# Fitting a minibinder to an HD domain-containing protein

How does a small protein cover a greasy surface while also accommodating the charged and polar groups around it? Burying nonpolar side chains is generally favorable, but taking water away from a charge is costly unless a partner replaces it. Our target, an HD domain-containing protein from Lentisphaerota, presents just such a mixed site.

Target sequence: MTAIKKANNSEILKQVIYEMLNLAYLIEILGKNRCYKGQSRVESNDVIHTAVAVKFRLLYDFLYSRKSKADGELEEAYSAHDDFKTTIGKPAFMGLDPAGMFTSESVNKYLVCFTEERITKPKELPQPKFKGGNENYIMNSSLLLASAEKFIDSLVKGSYTNLNQENCLKDFKESIVRLMELPQFKLGYI

Starting binder sequence: MSELEIKIKEYIEKFEEGDVTYRQAQVFLALAVYQMKESGNPTKEEIKLVKKLKKLVDEEKEKLEQ

The 66-residue binder lays its second helix across the site, while its first and third helices reach target loops. Every structure and outcome here is computed rather than measured. We compare each variant with the baseline, meaning the best design so far.

## 1. Q26F

How should we rate Q26F, in the binder's second helix? Most likely beneficial: predicted binding improves.

Glutamine touches the target's M180, while phenylalanine reaches both M180 and F185. An aromatic ring plausibly suits these nonpolar neighbors better than an amide does. Elsewhere, binder Q24 gains contact with target S147, and binder L31 loses target L143. Q26F joins the baseline.

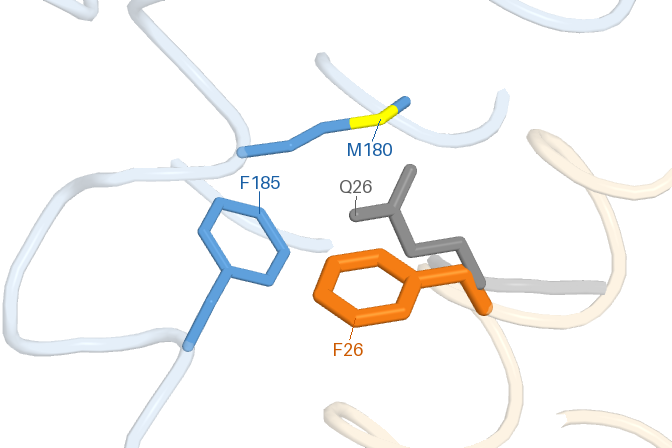
Q26F beside target M180 and F185, with the old side chain in gray, the new one in orange and target residues in blue. The close-ups each come from a single predicted structure, whose polar contacts are dashed; a bond that most other predictions lack is treated as absent in the text.

## 2. F26L and V27E

Do F26L and V27E together bring stronger binding than the baseline's? No, predicted binding weakens sharply.

Binder V27 sits among the target's S142, L143, M180 and F185, and F26 shares the last two. The variant has no reliable modelled placement, so we cannot inspect its contacts. Burying a charge at position 27 is a likely problem, but the ring at 26 disappears too, and we cannot divide the blame. Neither swap is kept.

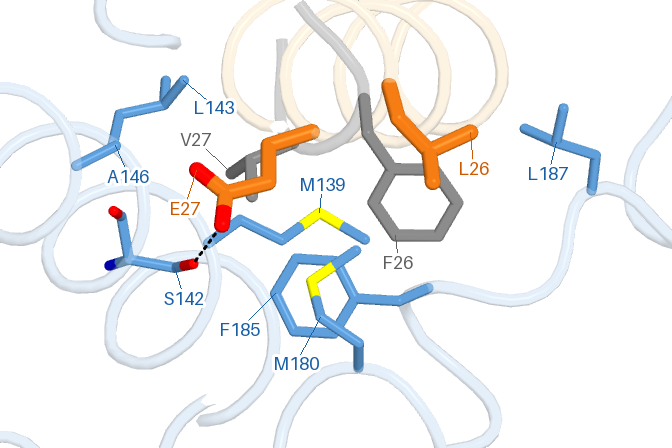
F26L and V27E, with target residues including S142, L143, M180 and F185.

## 3. R23E

Does R23E hurt binding? Yes, it is predicted to.

Early in the second helix, R23 forms a salt bridge with target E149 and lies against I176 and M180. Glutamate retains the M180 contact but places a negative charge near E149, probably turning attraction into repulsion. The baseline keeps its arginine.

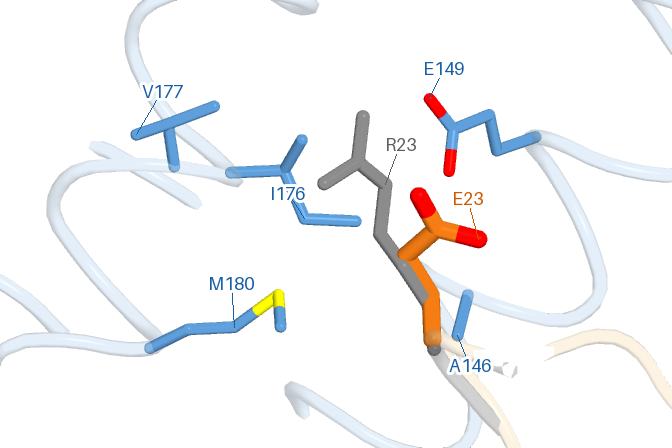
R23E near target E149, I176 and M180.

## 4. Q24E and V27I

Can a variant carrying Q24E and V27I out-bind the baseline? Yes, by prediction it can.

Binder position 24 trades a hydrogen bond to target S147 for a salt bridge with K150, still touching A146. Isoleucine at 27 meets the same target residues as valine, with an extra carbon that may fill the space better. Binder Y11 also gains a hydrogen bond to the backbone of target A92. Either swap, or both, could account for the gain, and both are carried forward.

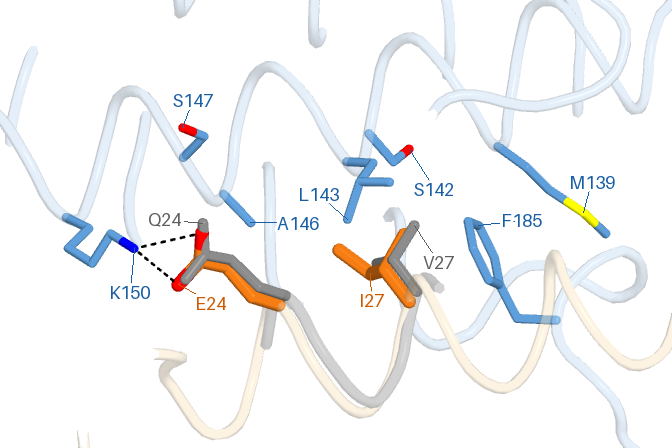
Q24E and V27I, with target L143, A146, S147, K150 and F185.

## 5. R23Y

What rating does R23Y deserve? Very harmful to binding, the prediction says.

Tyrosine lies against target A146, I176 and M180, but the salt bridge to E149 is gone. Binder I27 also loses target M180, and binder E24 fits less closely against target K150. Since this swap costs more than the earlier charge reversal did, the bulky ring may be disturbing its neighbors as well. R23 stays.

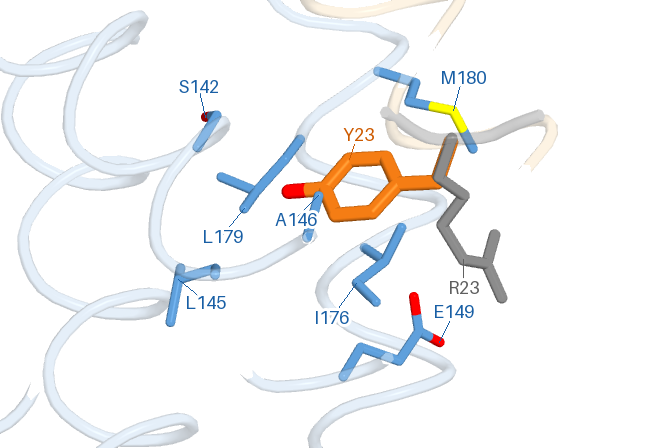
R23Y among target A146, E149, I176 and M180.

## 6. I27E

Does I27E on its own strengthen binding? No, computed binding falls steeply.

Isoleucine nestles against target S142, L143, M180 and F185, whereas glutamate leaves no trustworthy model of the complex. This time F26 is intact, so the acid at 27 is enough to do the damage. Presumably a carboxylate cannot recover the cost of shedding water in this largely nonpolar pocket. The baseline stands.

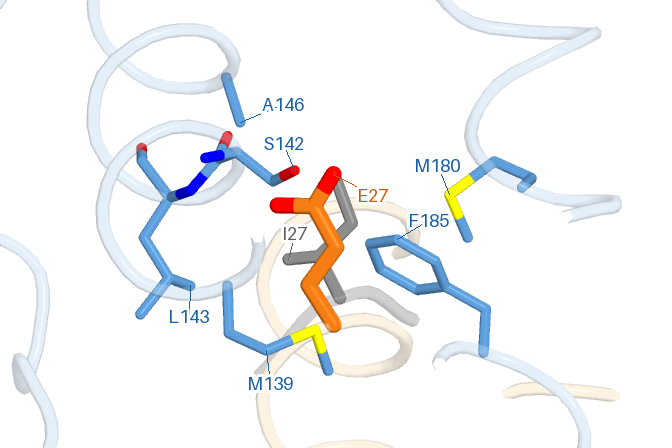
I27E facing target S142, L143, M180 and F185.

## 7. K7M and I27M

Do K7M and I27M hurt binding? No, predicted binding is essentially unchanged.

In the first helix, M7 keeps lysine's contact with target A92 and adds M94. M27 has the same partners as isoleucine, suggesting that the pocket accepts another sizable nonpolar side chain. Binder Y11, meanwhile, loses its hold on target A92. Gains and losses may cancel, and neither swap is adopted.

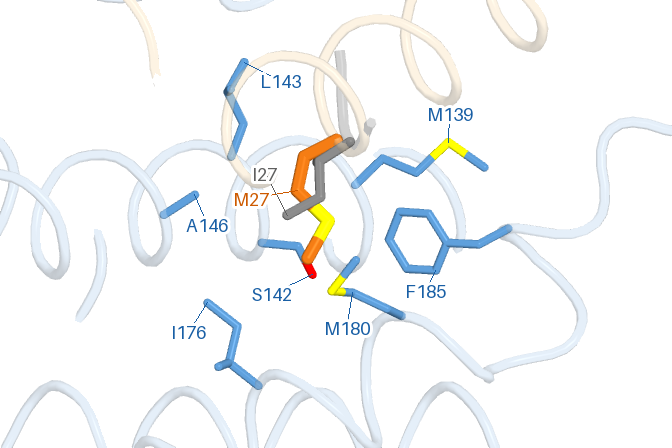
I27M with target S142, L143, M180 and F185.

## 8. A30L and K37N

Can the variant with A30L and K37N out-bind the baseline? No, it is predicted to fall far short.

Midway along the second helix, A30 touches target F185, and leucine reaches L187 as well. Binder position 37 contacts target Y189 as either lysine or asparagine. These contacts do not explain the drop. Leucine might crowd a tight spot, but neither swap is tested alone, and both are dropped.

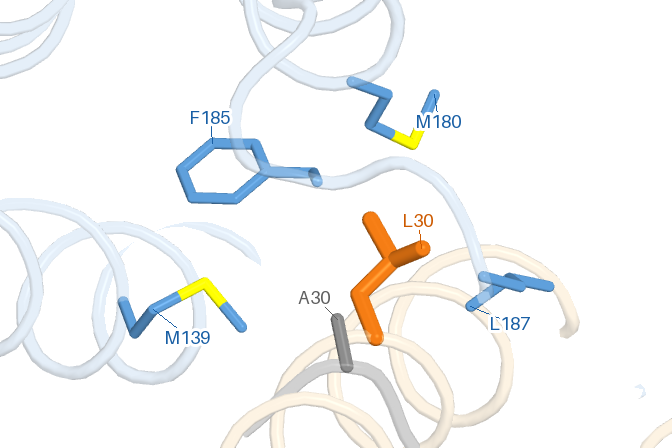
A30L beside target M139, M180, F185 and L187.

## 9. F28L and E38Q

How do F28L and E38Q rate as a pair? Most likely harmful, as computed binding declines.

Both lie in the second helix. L28 preserves the ring's contacts with target A92 and M94 and adds L143, while position 38 has no consistent partner before or after. Elsewhere, binder R23 comes near the likewise positive target K173, and binder K54 loses target L187. Those shifts or the missing ring could matter, but the cause is unresolved. We keep the baseline.

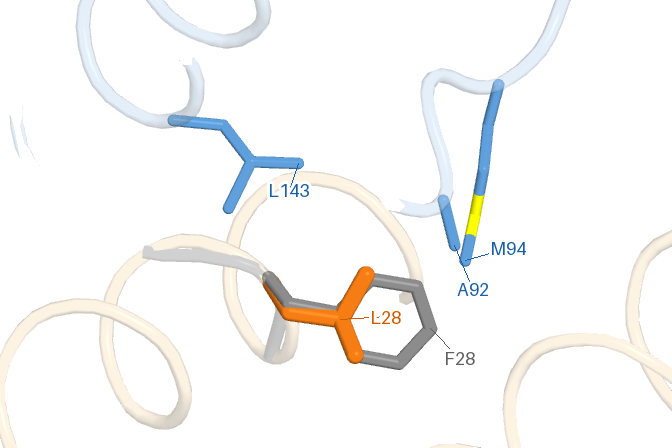
F28L near target A92, M94 and L143.

## 10. Q35F

Does Q35F produce tighter binding than the baseline's? No, modelled binding weakens.

Late in the second helix, Q35 touches target M94 and hydrogen-bonds to N136. Phenylalanine contacts M94 and G95 but cannot make that bond, which probably explains the loss. The same substitution is favored at position 26, so a glutamine's partners matter when we consider replacing it. Q35 remains.

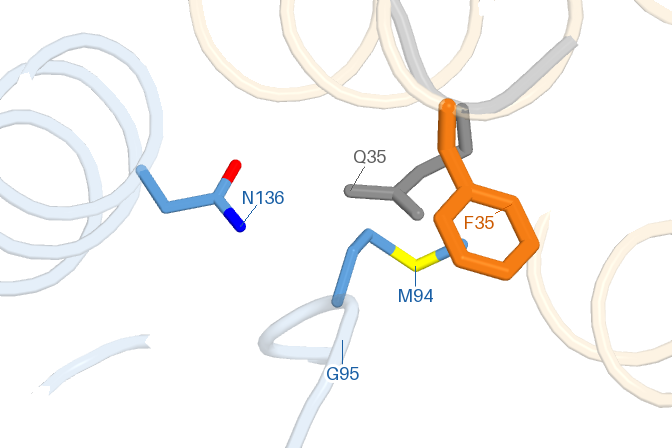
Q35F alongside target M94, G95 and N136.

## 11. L4V

Does L4V damage binding? No, the prediction hardly moves.

In the first helix, L4 rests on target M94, which the shorter valine only grazes. Binder F28 picks up target L143. The leucine contact appears either minor or easily compensated, and with no gain the baseline is unchanged.

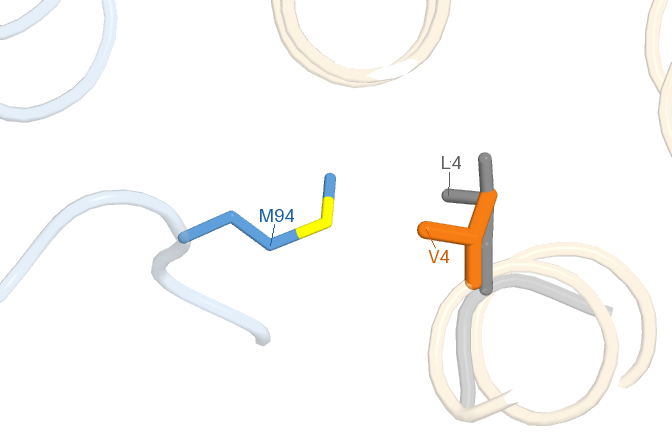
L4V next to target M94.

## 12. V33I and V50A

Can V33I with V50A out-bind the baseline? No, the computed result is a tie.

In the second helix, I33 extends valine's contact with target L187 to Y189 and I190. In the third, shrinking V50 to alanine nearly removes its contact with target I190. One swap may supply what the other gives up on this loop. Neither is carried forward.

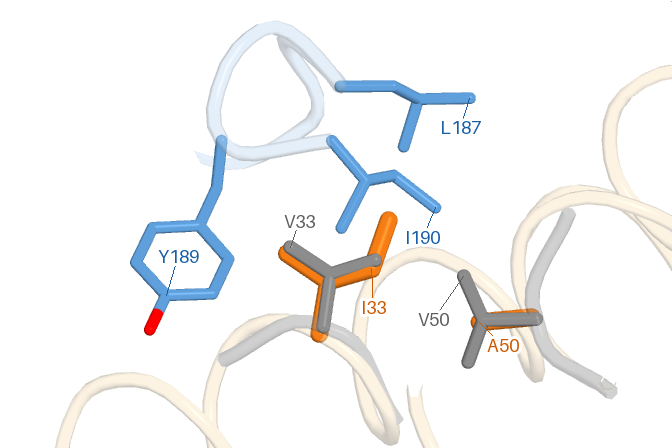
V33I and V50A by target L187, Y189 and I190.

## 13. E24D

How would we rate E24D? Most likely very harmful, with a large predicted loss.

Aspartate keeps the salt bridge to target K150 but, being one carbon shorter, no longer lies snugly against A146 and K150. The binder's nearby loop also lets go of K150, losing the D19 backbone hydrogen bond and the T21 contact, and binder Y11 loses its bond to target A92. New contacts at binder A30 and Y34 evidently do not compensate. Reach seems to matter along with charge, so E24 stays.

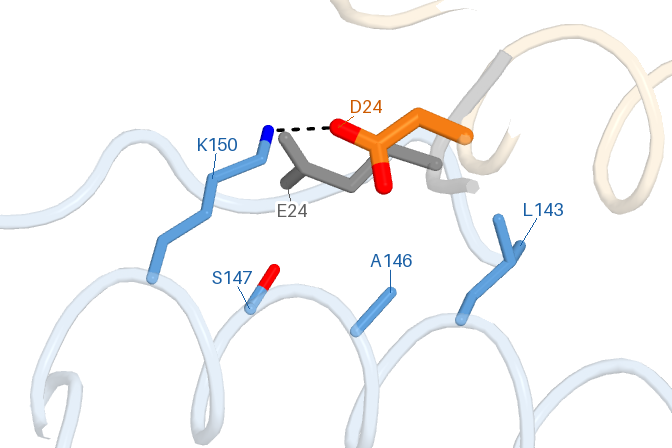
E24D with target L143, A146, S147 and K150.

## 14. R23L and K37A

Do R23L and K37A yield stronger binding? No, binding is expected to be much weaker.

In the baseline, R23 pairs with target E149, and K37 leans on target Y189. The variant cannot be placed on the target with any certainty. Losing arginine fits the other results at position 23, although K37A may contribute. Both swaps are set aside.

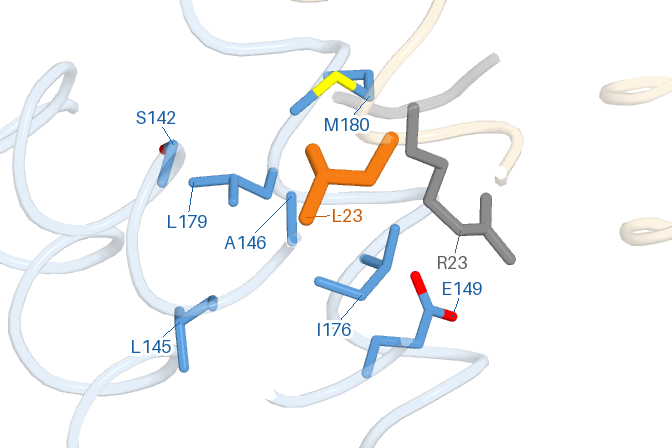
R23L amid target A146, E149, I176 and M180.

## 15. I27A

Does I27A hurt binding? Yes, predicted binding suffers.

Alanine still touches target S142 and L143 but loses isoleucine's reach to M180 and F185. Binder Y11 and K54 also lose target A92 and L187, respectively. An underfilled pocket seems costly, though less so than a charged one. We retain I27.

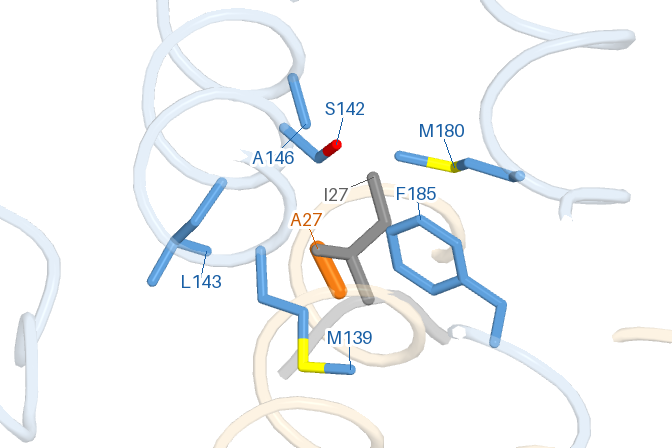
I27A opposite target S142, L143, M180 and F185.

## The resulting design

The best design carries Q24E, Q26F and V27I. It is predicted to bind far better than the starting design, and its interface is modelled with confidence.

Final sequence: MSELEIKIKEYIEKFEEGDVTYREAFIFLALAVYQMKESGNPTKEEIKLVKKLKKLVDEEKEKLEQ

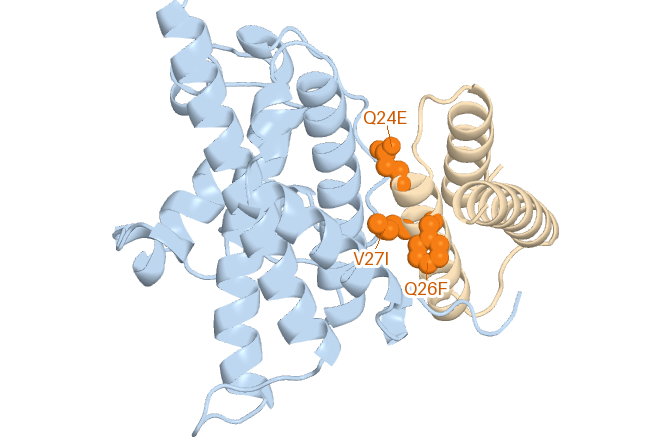
The whole final complex, with the target in pale blue, the binder in pale orange and the side chains changed by Q24E, Q26F and V27I as orange spheres.

What, then, does this target want? The predictions favor a nonpolar center on the binder's second helix: phenylalanine at 26 against target M180 and F185, and isoleucine, or perhaps methionine, filling the pocket at 27. Around it they favor matched polar partners, with binder R23 meeting target E149, binder E24 meeting target K150, and binder Q35 meeting target N136. Binder positions 4, 7, 33 and 50 appear more forgiving, at least in the combinations tried.

The predictions argue against an acid or a tiny side chain at 27, replacing the arginine at 23, shortening the glutamate at 24, and trading the amide at 35 for a nonpolar ring. They also disfavor A30L with K37N and F28L with E38Q, though we can judge those swaps only as pairs.